The target is a DUF503 domain-containing protein from Bacillota: MKHRLGLLSLELHFPLAHSLKDKRAIVKSLIAKIRGRFNVSVAEVGHQEVWQRARIVIAVVSGNALEVEKTFAAITNFVESALAEGTILDATEELF

The starting antibody Fv, numbered sequentially along each chain, is: VH: QVQLQQSGPGLVKPSQTLSLTCGISGDSISRSNVFWNWLRQSPSRGLEWLGRTYYSPSWYNDYAVSMKSRITINPDTSRNQFSLQLNSVTPEDTAVYYCARSQLSDFREGGRGFDVWGRGTLVTVSS VL: QSVLTQPPSASGTPGQRVTISCSGSSSNIGAGLVNWYQQVPGKPPKLLIYYNNRRPSGVSDRFSGSKSGTSASLAISGLQSEDEADYYCEALDFSLDAFVFGGGTKLTVL

Predicted starting complex, target first:
């Protein structure tokens, strides 16, 4: 059986979020955009109670490692361009 | 500290097989999320990625399409090394050959880049 | 013919800032991530920038990377004589399923 499960974990920073409500709106919008553009599963998994931080995890199933690598590179590029006033602090990729 | 030690002959005759070996110290060839690559560099073609081997949780290879018919990369877990065989060489295969590590991204050094390189082996294809 | 296009040479004087461009396409730089390598003559390439703009431990903060659209740029500030080397960009090409390199830029420090 030749399949790959990939996980991408992104640590995000929003220096101009002024409330938990502001941060949650940004993250919800980003997750919706990722789901709309990529065939992946995505969820916020950390920093839910912190105004300026979020951790999201993206999962993809593919037939080979290069396809996982392409998908995660494309998502990272998309997130960087979609975050008008935010940054990616860290990205971690795993292949199963 | 991870180091890659290359060995193999520097002169190969046309139509023969180029064979090189890369030994790994300070890391394991079967570590997950790590790729063990061969590349080469020549004045006419510059830097070229040839292929890689990796373990996940069996052995896999990815080869550049241009090389796929002539290339084999084999791991040797007992010696913690991996090899390159390139069949039917011509003078256009004359280059400095490198082995290199790459690994999936994390917040530590070198995510996705070729972060550790062997010293290189000049292989001349000539009669 | 390299898939990524770099100027063949660049020059500057000590203390200046120099930029080296790398032009690609929507199938490589536009789709993915860019790495940069420094190669001193007689030595293997050394990873200088990964993930578009991150530096490995031990790489001076005088080096910075950026990416916009299908192009990438390496900047070297406070130019020093030891920066004289060849510089290469690299990216995964989504159409070729291969890691592709620029042709290299020879930087001369005057």

All structures and changes in binding described here are computational predictions, not measurements.

The first mutant, heavy D106→N / light L33→K, is expected to be a stronger binder than the starting design. In CDR-L1, the leucine rests against target A73, whereas the lysine reaches the polar helix residues T76 and N77 and hydrogen-bonds to them. In CDR-H3, heavy 106 only grazes the target in either form, but asparagine removes a negative charge near target D90. Light Y51 also trades its packing on target T76 and A91 for a hydrogen bond to E80. Either substitution could account for the gain, and both are carried forward.

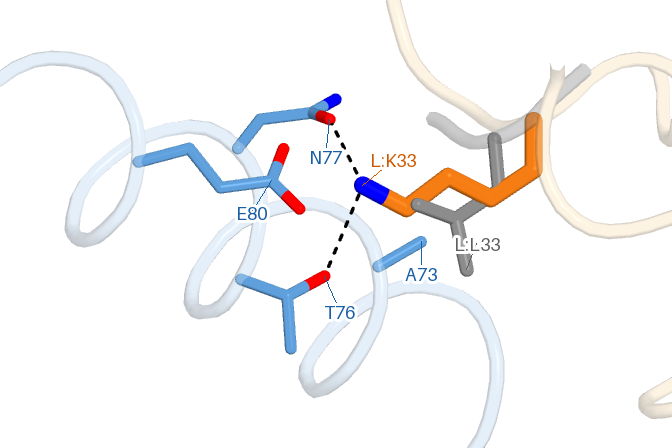
Light L33→K beside target A73, T76, N77 and E80, with the old side chain in gray, the new in orange and the target residues in blue. Throughout, dashed lines are the polar contacts of just the one model drawn; the description keeps to bonds found in a majority of the models.

With heavy P57→K / light K33→L, predicted affinity is far lower than for the best design so far. Restoring leucine gives up the hydrogen bonds to target T76 and N77 and leaves only glancing contact with the helix. Heavy P57 in CDR-H2 brushes target F96, and its replacement finds no lasting partner. The lost hydrogen bonds are a plausible cause, although removing proline may also loosen the heavy loop. Neither substitution is kept.

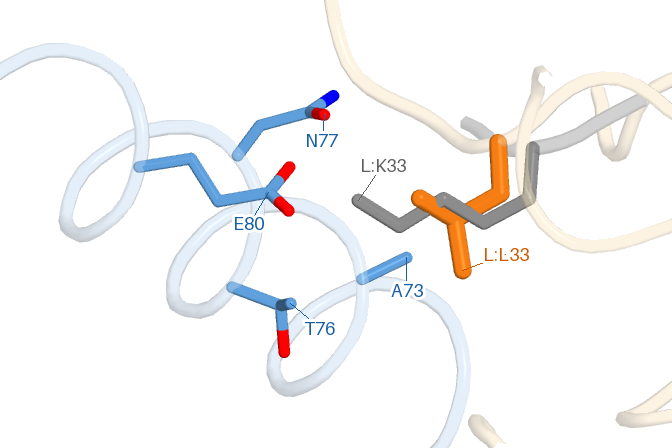
Light K33→L near target A73, T76, N77 and E80.

Heavy Y54→W / heavy F107→L is expected to be a weaker binder and is set aside. The tryptophan in CDR-H2 still lies against target A65 but lacks the tyrosine's hydrogen bond to R4 and its contact with L95. In CDR-H3, the phenylalanine covers the target strand from I88 to A91, while leucine covers only D90 and A91. New backbone hydrogen bonds to these residues apparently do not make up for the combined losses.

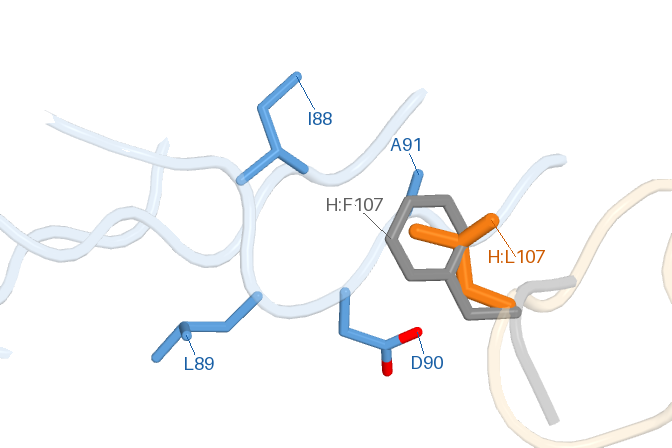
Heavy F107→L alongside target I88, L89, D90 and A91.

Predicted affinity falls sharply for heavy R52→N / light Y51→K, which is discarded. The mutant cannot be placed reliably on the target, so only the former contacts offer guidance. Heavy R52 in CDR-H2 forms a salt bridge with target E69 and leans on L66, and a short, neutral asparagine cannot supply that charge pairing. Light Y51 in CDR-L2 hydrogen-bonds to target E80; lysine could in principle pair with this glutamate, but nothing shows that it does.

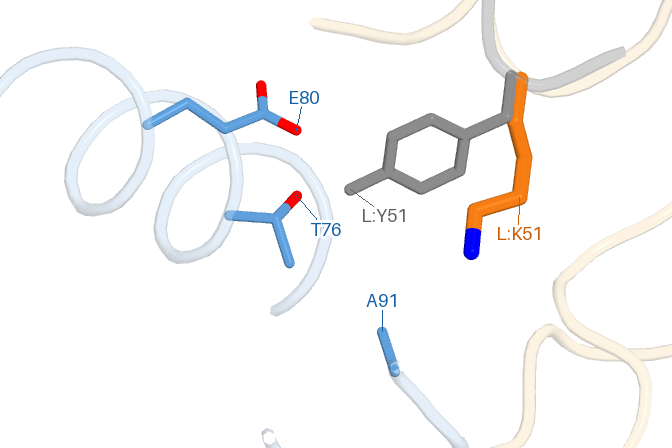
Light Y51→K, laid onto the earlier design's pose, with target T76, E80 and A91.

For heavy Y54→N / light L92→A, predicted affinity is higher. The tyrosine hydrogen-bonds to target R4 and contacts A65 and L95, whereas asparagine merely skims R4. In CDR-L3, alanine gives up the leucine's contact with target L66. Elsewhere, light F94 gains packing against target E69, but its backbone hydrogen bond to K70 disappears, as does the salt bridge from light D97 to that lysine. These changes are mostly losses and do not explain the improvement. Both substitutions join the best design so far.

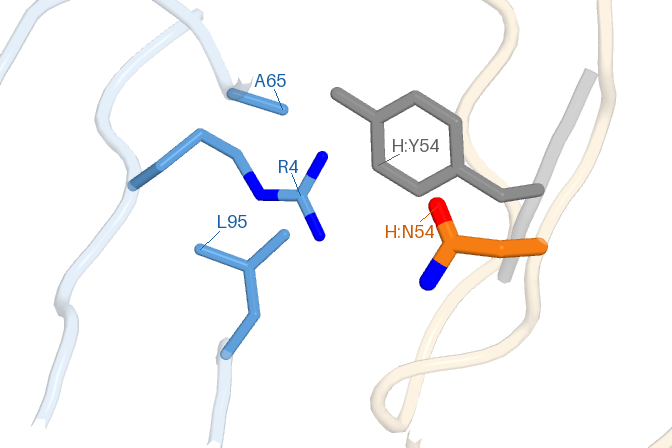
Heavy Y54→N near target R4, A65 and L95.

Built on that design, heavy N33→I / light F94→N is expected to be a much weaker binder and is not retained. Its binding geometry is uncertain. Heavy N33 in CDR-H1 normally hydrogen-bonds to the backbone of target L95, which an isoleucine side chain cannot do. Light F94 in CDR-L3 lies across target E69 and K70, and asparagine would offer less surface to the aliphatic portions of those side chains.

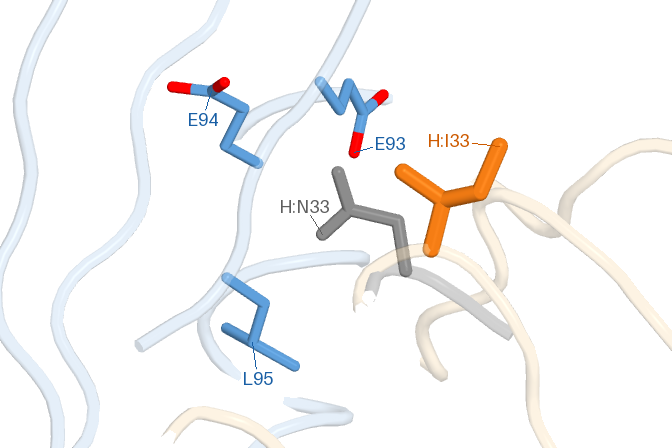
Heavy N33→I, superimposed on the earlier design's pose, with target E93, E94 and L95.

Heavy F107→I / light A31→D lowers predicted affinity greatly and is dropped. Isoleucine contacts target D90 and A91 but no longer reaches I88 and L89, and neighbouring heavy N106 loses its hold on target A91 and E93, although new backbone hydrogen bonds form along the strand. Light 31 keeps its backbone hydrogen bond to target N77. Reduced hydrophobic coverage may be responsible, as may an added carboxylate facing an already acidic site.

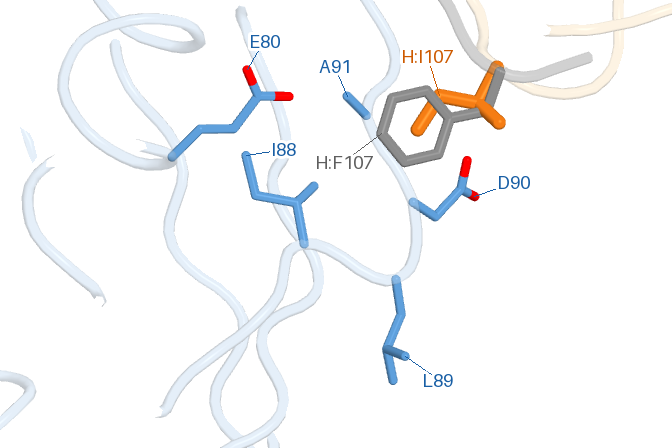
Heavy F107→I with target E80 and the strand from I88 to A91.

The mutant heavy L104→M / heavy F107→V is also expected to be a far weaker binder and is rejected. Heavy L104 spans the target's helix and strand, touching E69, E93, E94 and L95, while methionine retains only E93 and L95. Valine misses target I88 and L89, and heavy N106 again loses A91. Both replacements are hydrophobic, which suggests that shape and reach matter here as well as nonpolar character.

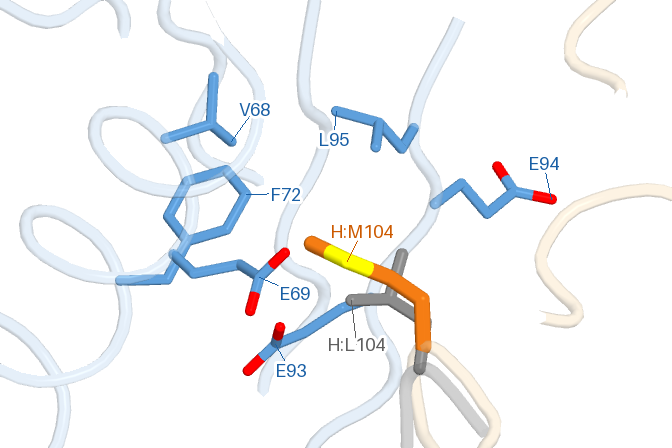
Heavy L104→M among target V68, E69, F72, E93, E94 and L95.

Combining heavy N33→R / light K33→I gives a much lower predicted affinity, so neither is adopted. Arginine gains a salt bridge with target E94 but forfeits the hydrogen bond to the L95 backbone. On the light chain, isoleucine sits against target A73, in place of the lysine's hydrogen bonds to the A73 backbone, T76 and N77. The new charge pair seems insufficient to offset polar contacts lost on both strand and helix.

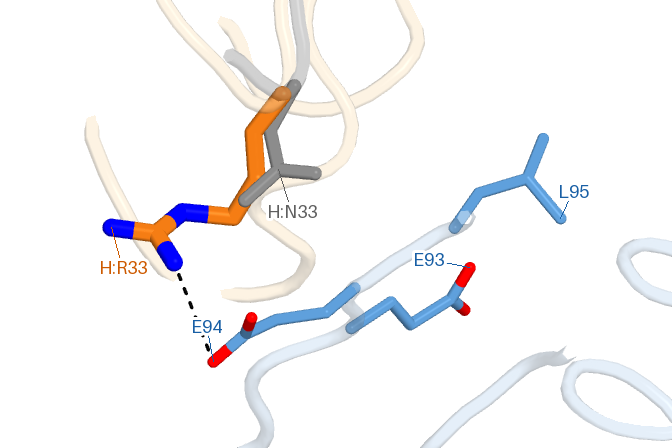
Heavy N33→R beside target E93, E94 and L95.

Heavy N33→H / heavy N106→V is predicted to bind far more weakly and is left behind. Histidine lies against target E94 and L95 without the asparagine's bond to the backbone. Valine likewise stays in contact with target A91 and E93 but cannot reproduce the side-chain hydrogen bonds of heavy N106. Each site exchanges hydrogen bonding for simple packing, possibly leaving polar groups on the strand covered but unsatisfied.

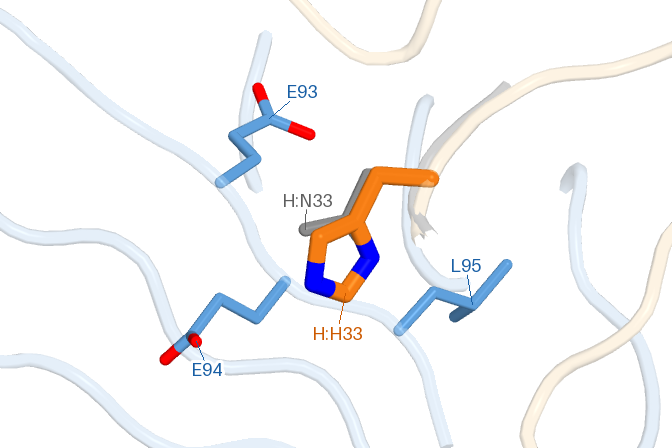
Heavy N33→H next to target E93, E94 and L95.

Predicted affinity is lower for heavy R108→K / light F94→G, and the best design so far stands. Although lysine preserves the positive charge, it does not maintain the arginine's salt bridge with target D90, perhaps because it is shorter. Glycine removes the ring that covers target E69 and K70. Backbone hydrogen bonds appear from light G94 to target K70 and from light G32 to target N77, which may cushion the loss.

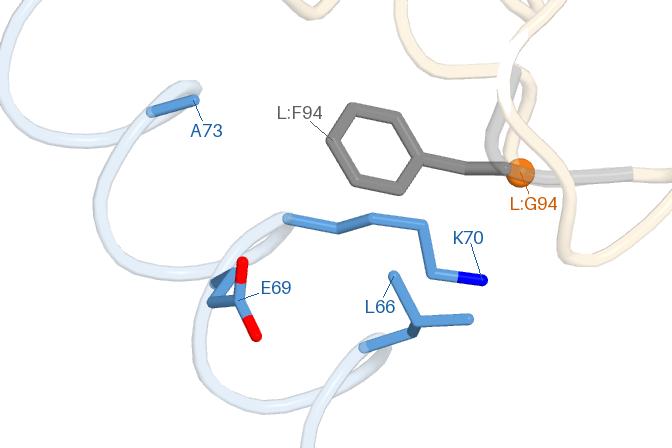
Light F94→G near target L66, E69, K70 and A73.

Heavy F35→L / light Y51→F is expected to be a much weaker binder and is not taken further. No dependable model of this complex emerges. Phenylalanine lacks the hydroxyl with which light Y51 can hydrogen-bond to target E80. Heavy F35 makes only marginal contact with target E69 and L95, but its ring may support the surrounding loops, so the loss cannot be assigned to the hydroxyl alone.

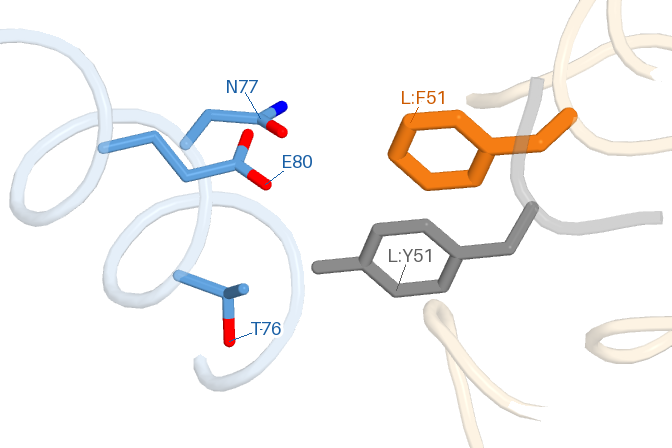
Light Y51→F with target T76, N77 and E80.

With heavy R52→K / heavy R112→F, predicted affinity drops steeply, and the pair is discarded. In the best design so far, both arginines form salt bridges with target E69, and heavy R112 also pairs with target E93. The mutant's placement is unresolved, but phenylalanine would remove a countercharge from this acidic patch, and lysine may not reproduce the geometry of the guanidinium group.

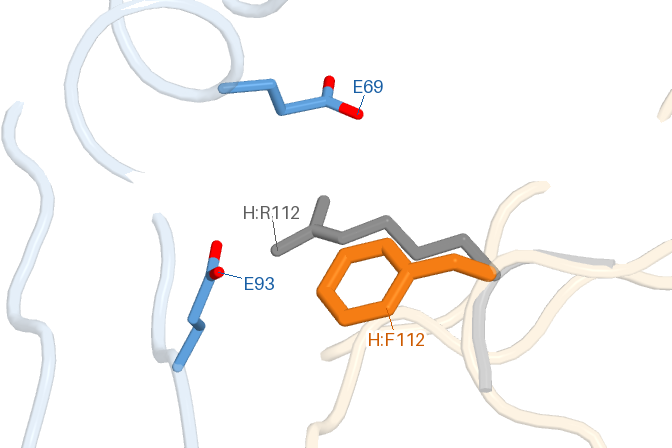
Heavy R112→F, overlaid on the earlier design's pose, with target E69 and E93.

Heavy Y60→E / heavy L104→Y likewise has a far lower predicted affinity and is not kept. Heavy Y60 rests against target R4, and although glutamate might complement that arginine, the modelled complex is too uncertain to show such a pairing. At heavy 104, tyrosine may be too bulky for the space that leucine occupies between target E69 and the strand from E93 to L95.

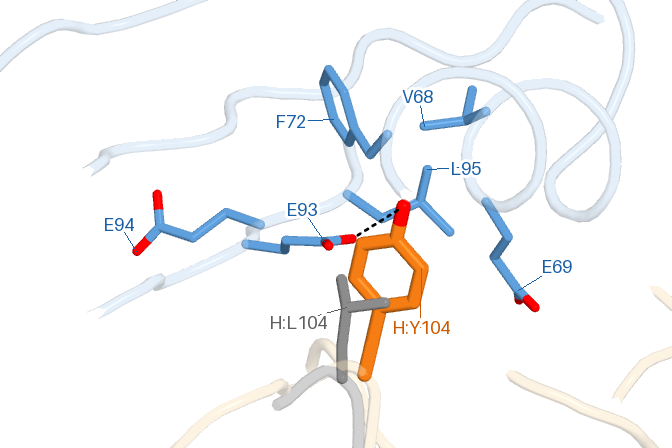
Heavy L104→Y among target V68, E69, F72, E93, E94 and L95.

The mutant heavy Y60→G / light F94→D is expected to bind much more weakly and is set aside. It too lacks a trustworthy bound arrangement. Glycine deletes the side chain that meets target R4, while aspartate replaces the ring over target E69 and K70 with a negative charge. Lost aromatic packing and repulsion from E69 are both reasonable explanations.

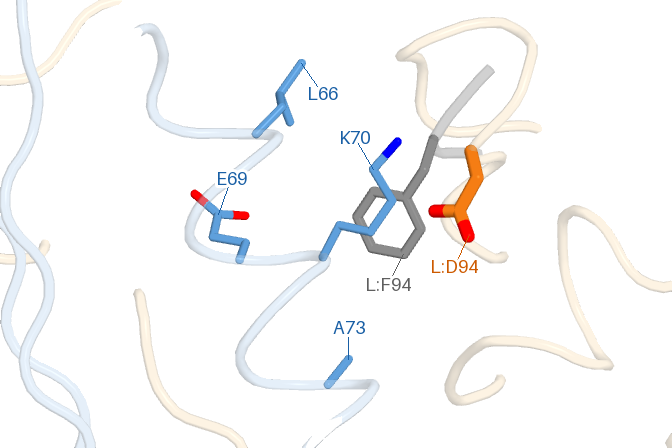
Light F94→D beside target L66, E69, K70 and A73.

For light A31→F / light D97→F, predicted affinity is much lower, and neither substitution is retained. Light F31 covers target K70, A73 and A74, and light F97 contacts target L66, E67 and K70 while removing a like-charge approach to E67. However, light K33 loses its hydrogen bonds to target A73 and T76, pairing instead with E80, and light Y51 loses its bond to that glutamate. The added bulk may disturb the polar contacts along the helix by more than the new packing repays.

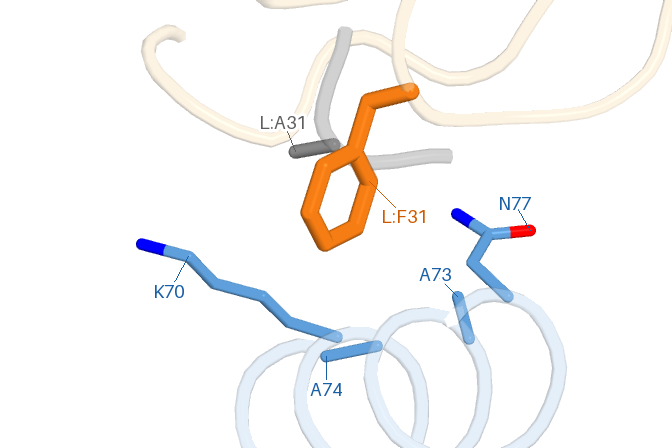
Light A31→F against target K70, A73, A74 and N77.

The best design overall carries heavy Y54→N / heavy D106→N / light L33→K / light L92→A and is expected to be a far stronger binder than the starting antibody, with a confidently modelled interface. Its sequence is: VH: QVQLQQSGPGLVKPSQTLSLTCGISGDSISRSNVFWNWLRQSPSRGLEWLGRTNYSPSWYNDYAVSMKSRITINPDTSRNQFSLQLNSVTPEDTAVYYCARSQLSNFREGGRGFDVWGRGTLVTVSS VL: QSVLTQPPSASGTPGQRVTISCSGSSSNIGAGKVNWYQQVPGKPPKLLIYYNNRRPSGVSDRFSGSKSGTSASLAISGLQSEDEADYYCEAADFSLDAFVFGGGTKLTVL

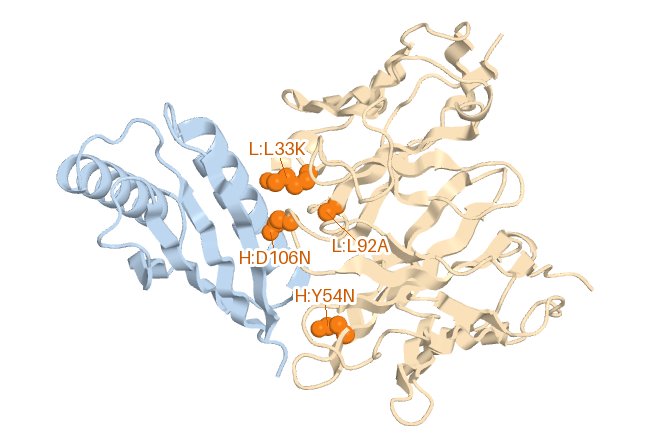
The final complex, with the target in pale blue, the binder in pale orange and the side chains that differ from the start as orange spheres.

The predictions favor a binder that engages both the target's helix and its terminal strand, although paired substitutions leave each position's share an inference. Along the strand, they favor asparagines at heavy 33 and 106 for hydrogen bonds to the target backbone, leucine at heavy 104, and a phenylalanine at heavy 107 that reaches target I88 and L89. Arginines at heavy 52, 108 and 112 complement the acidic target residues E69, D90 and E93. Along the helix, the preference is for hydrogen-bond donors, with light K33 facing target T76 and N77 and light Y51 facing target E80. Aromatic rings suit light 94, over target E69 and K70, and heavy 60, against target R4, while smaller side chains are accommodated together at heavy 54 and light 92.

The predictions disfavor mutants that trade these hydrogen bonds for hydrophobic contact, shrink heavy F107, replace the arginines, or add acidic residues at the interface. Extra bulk or a new salt bridge is not expected to help when it comes at the expense of the existing polar contacts.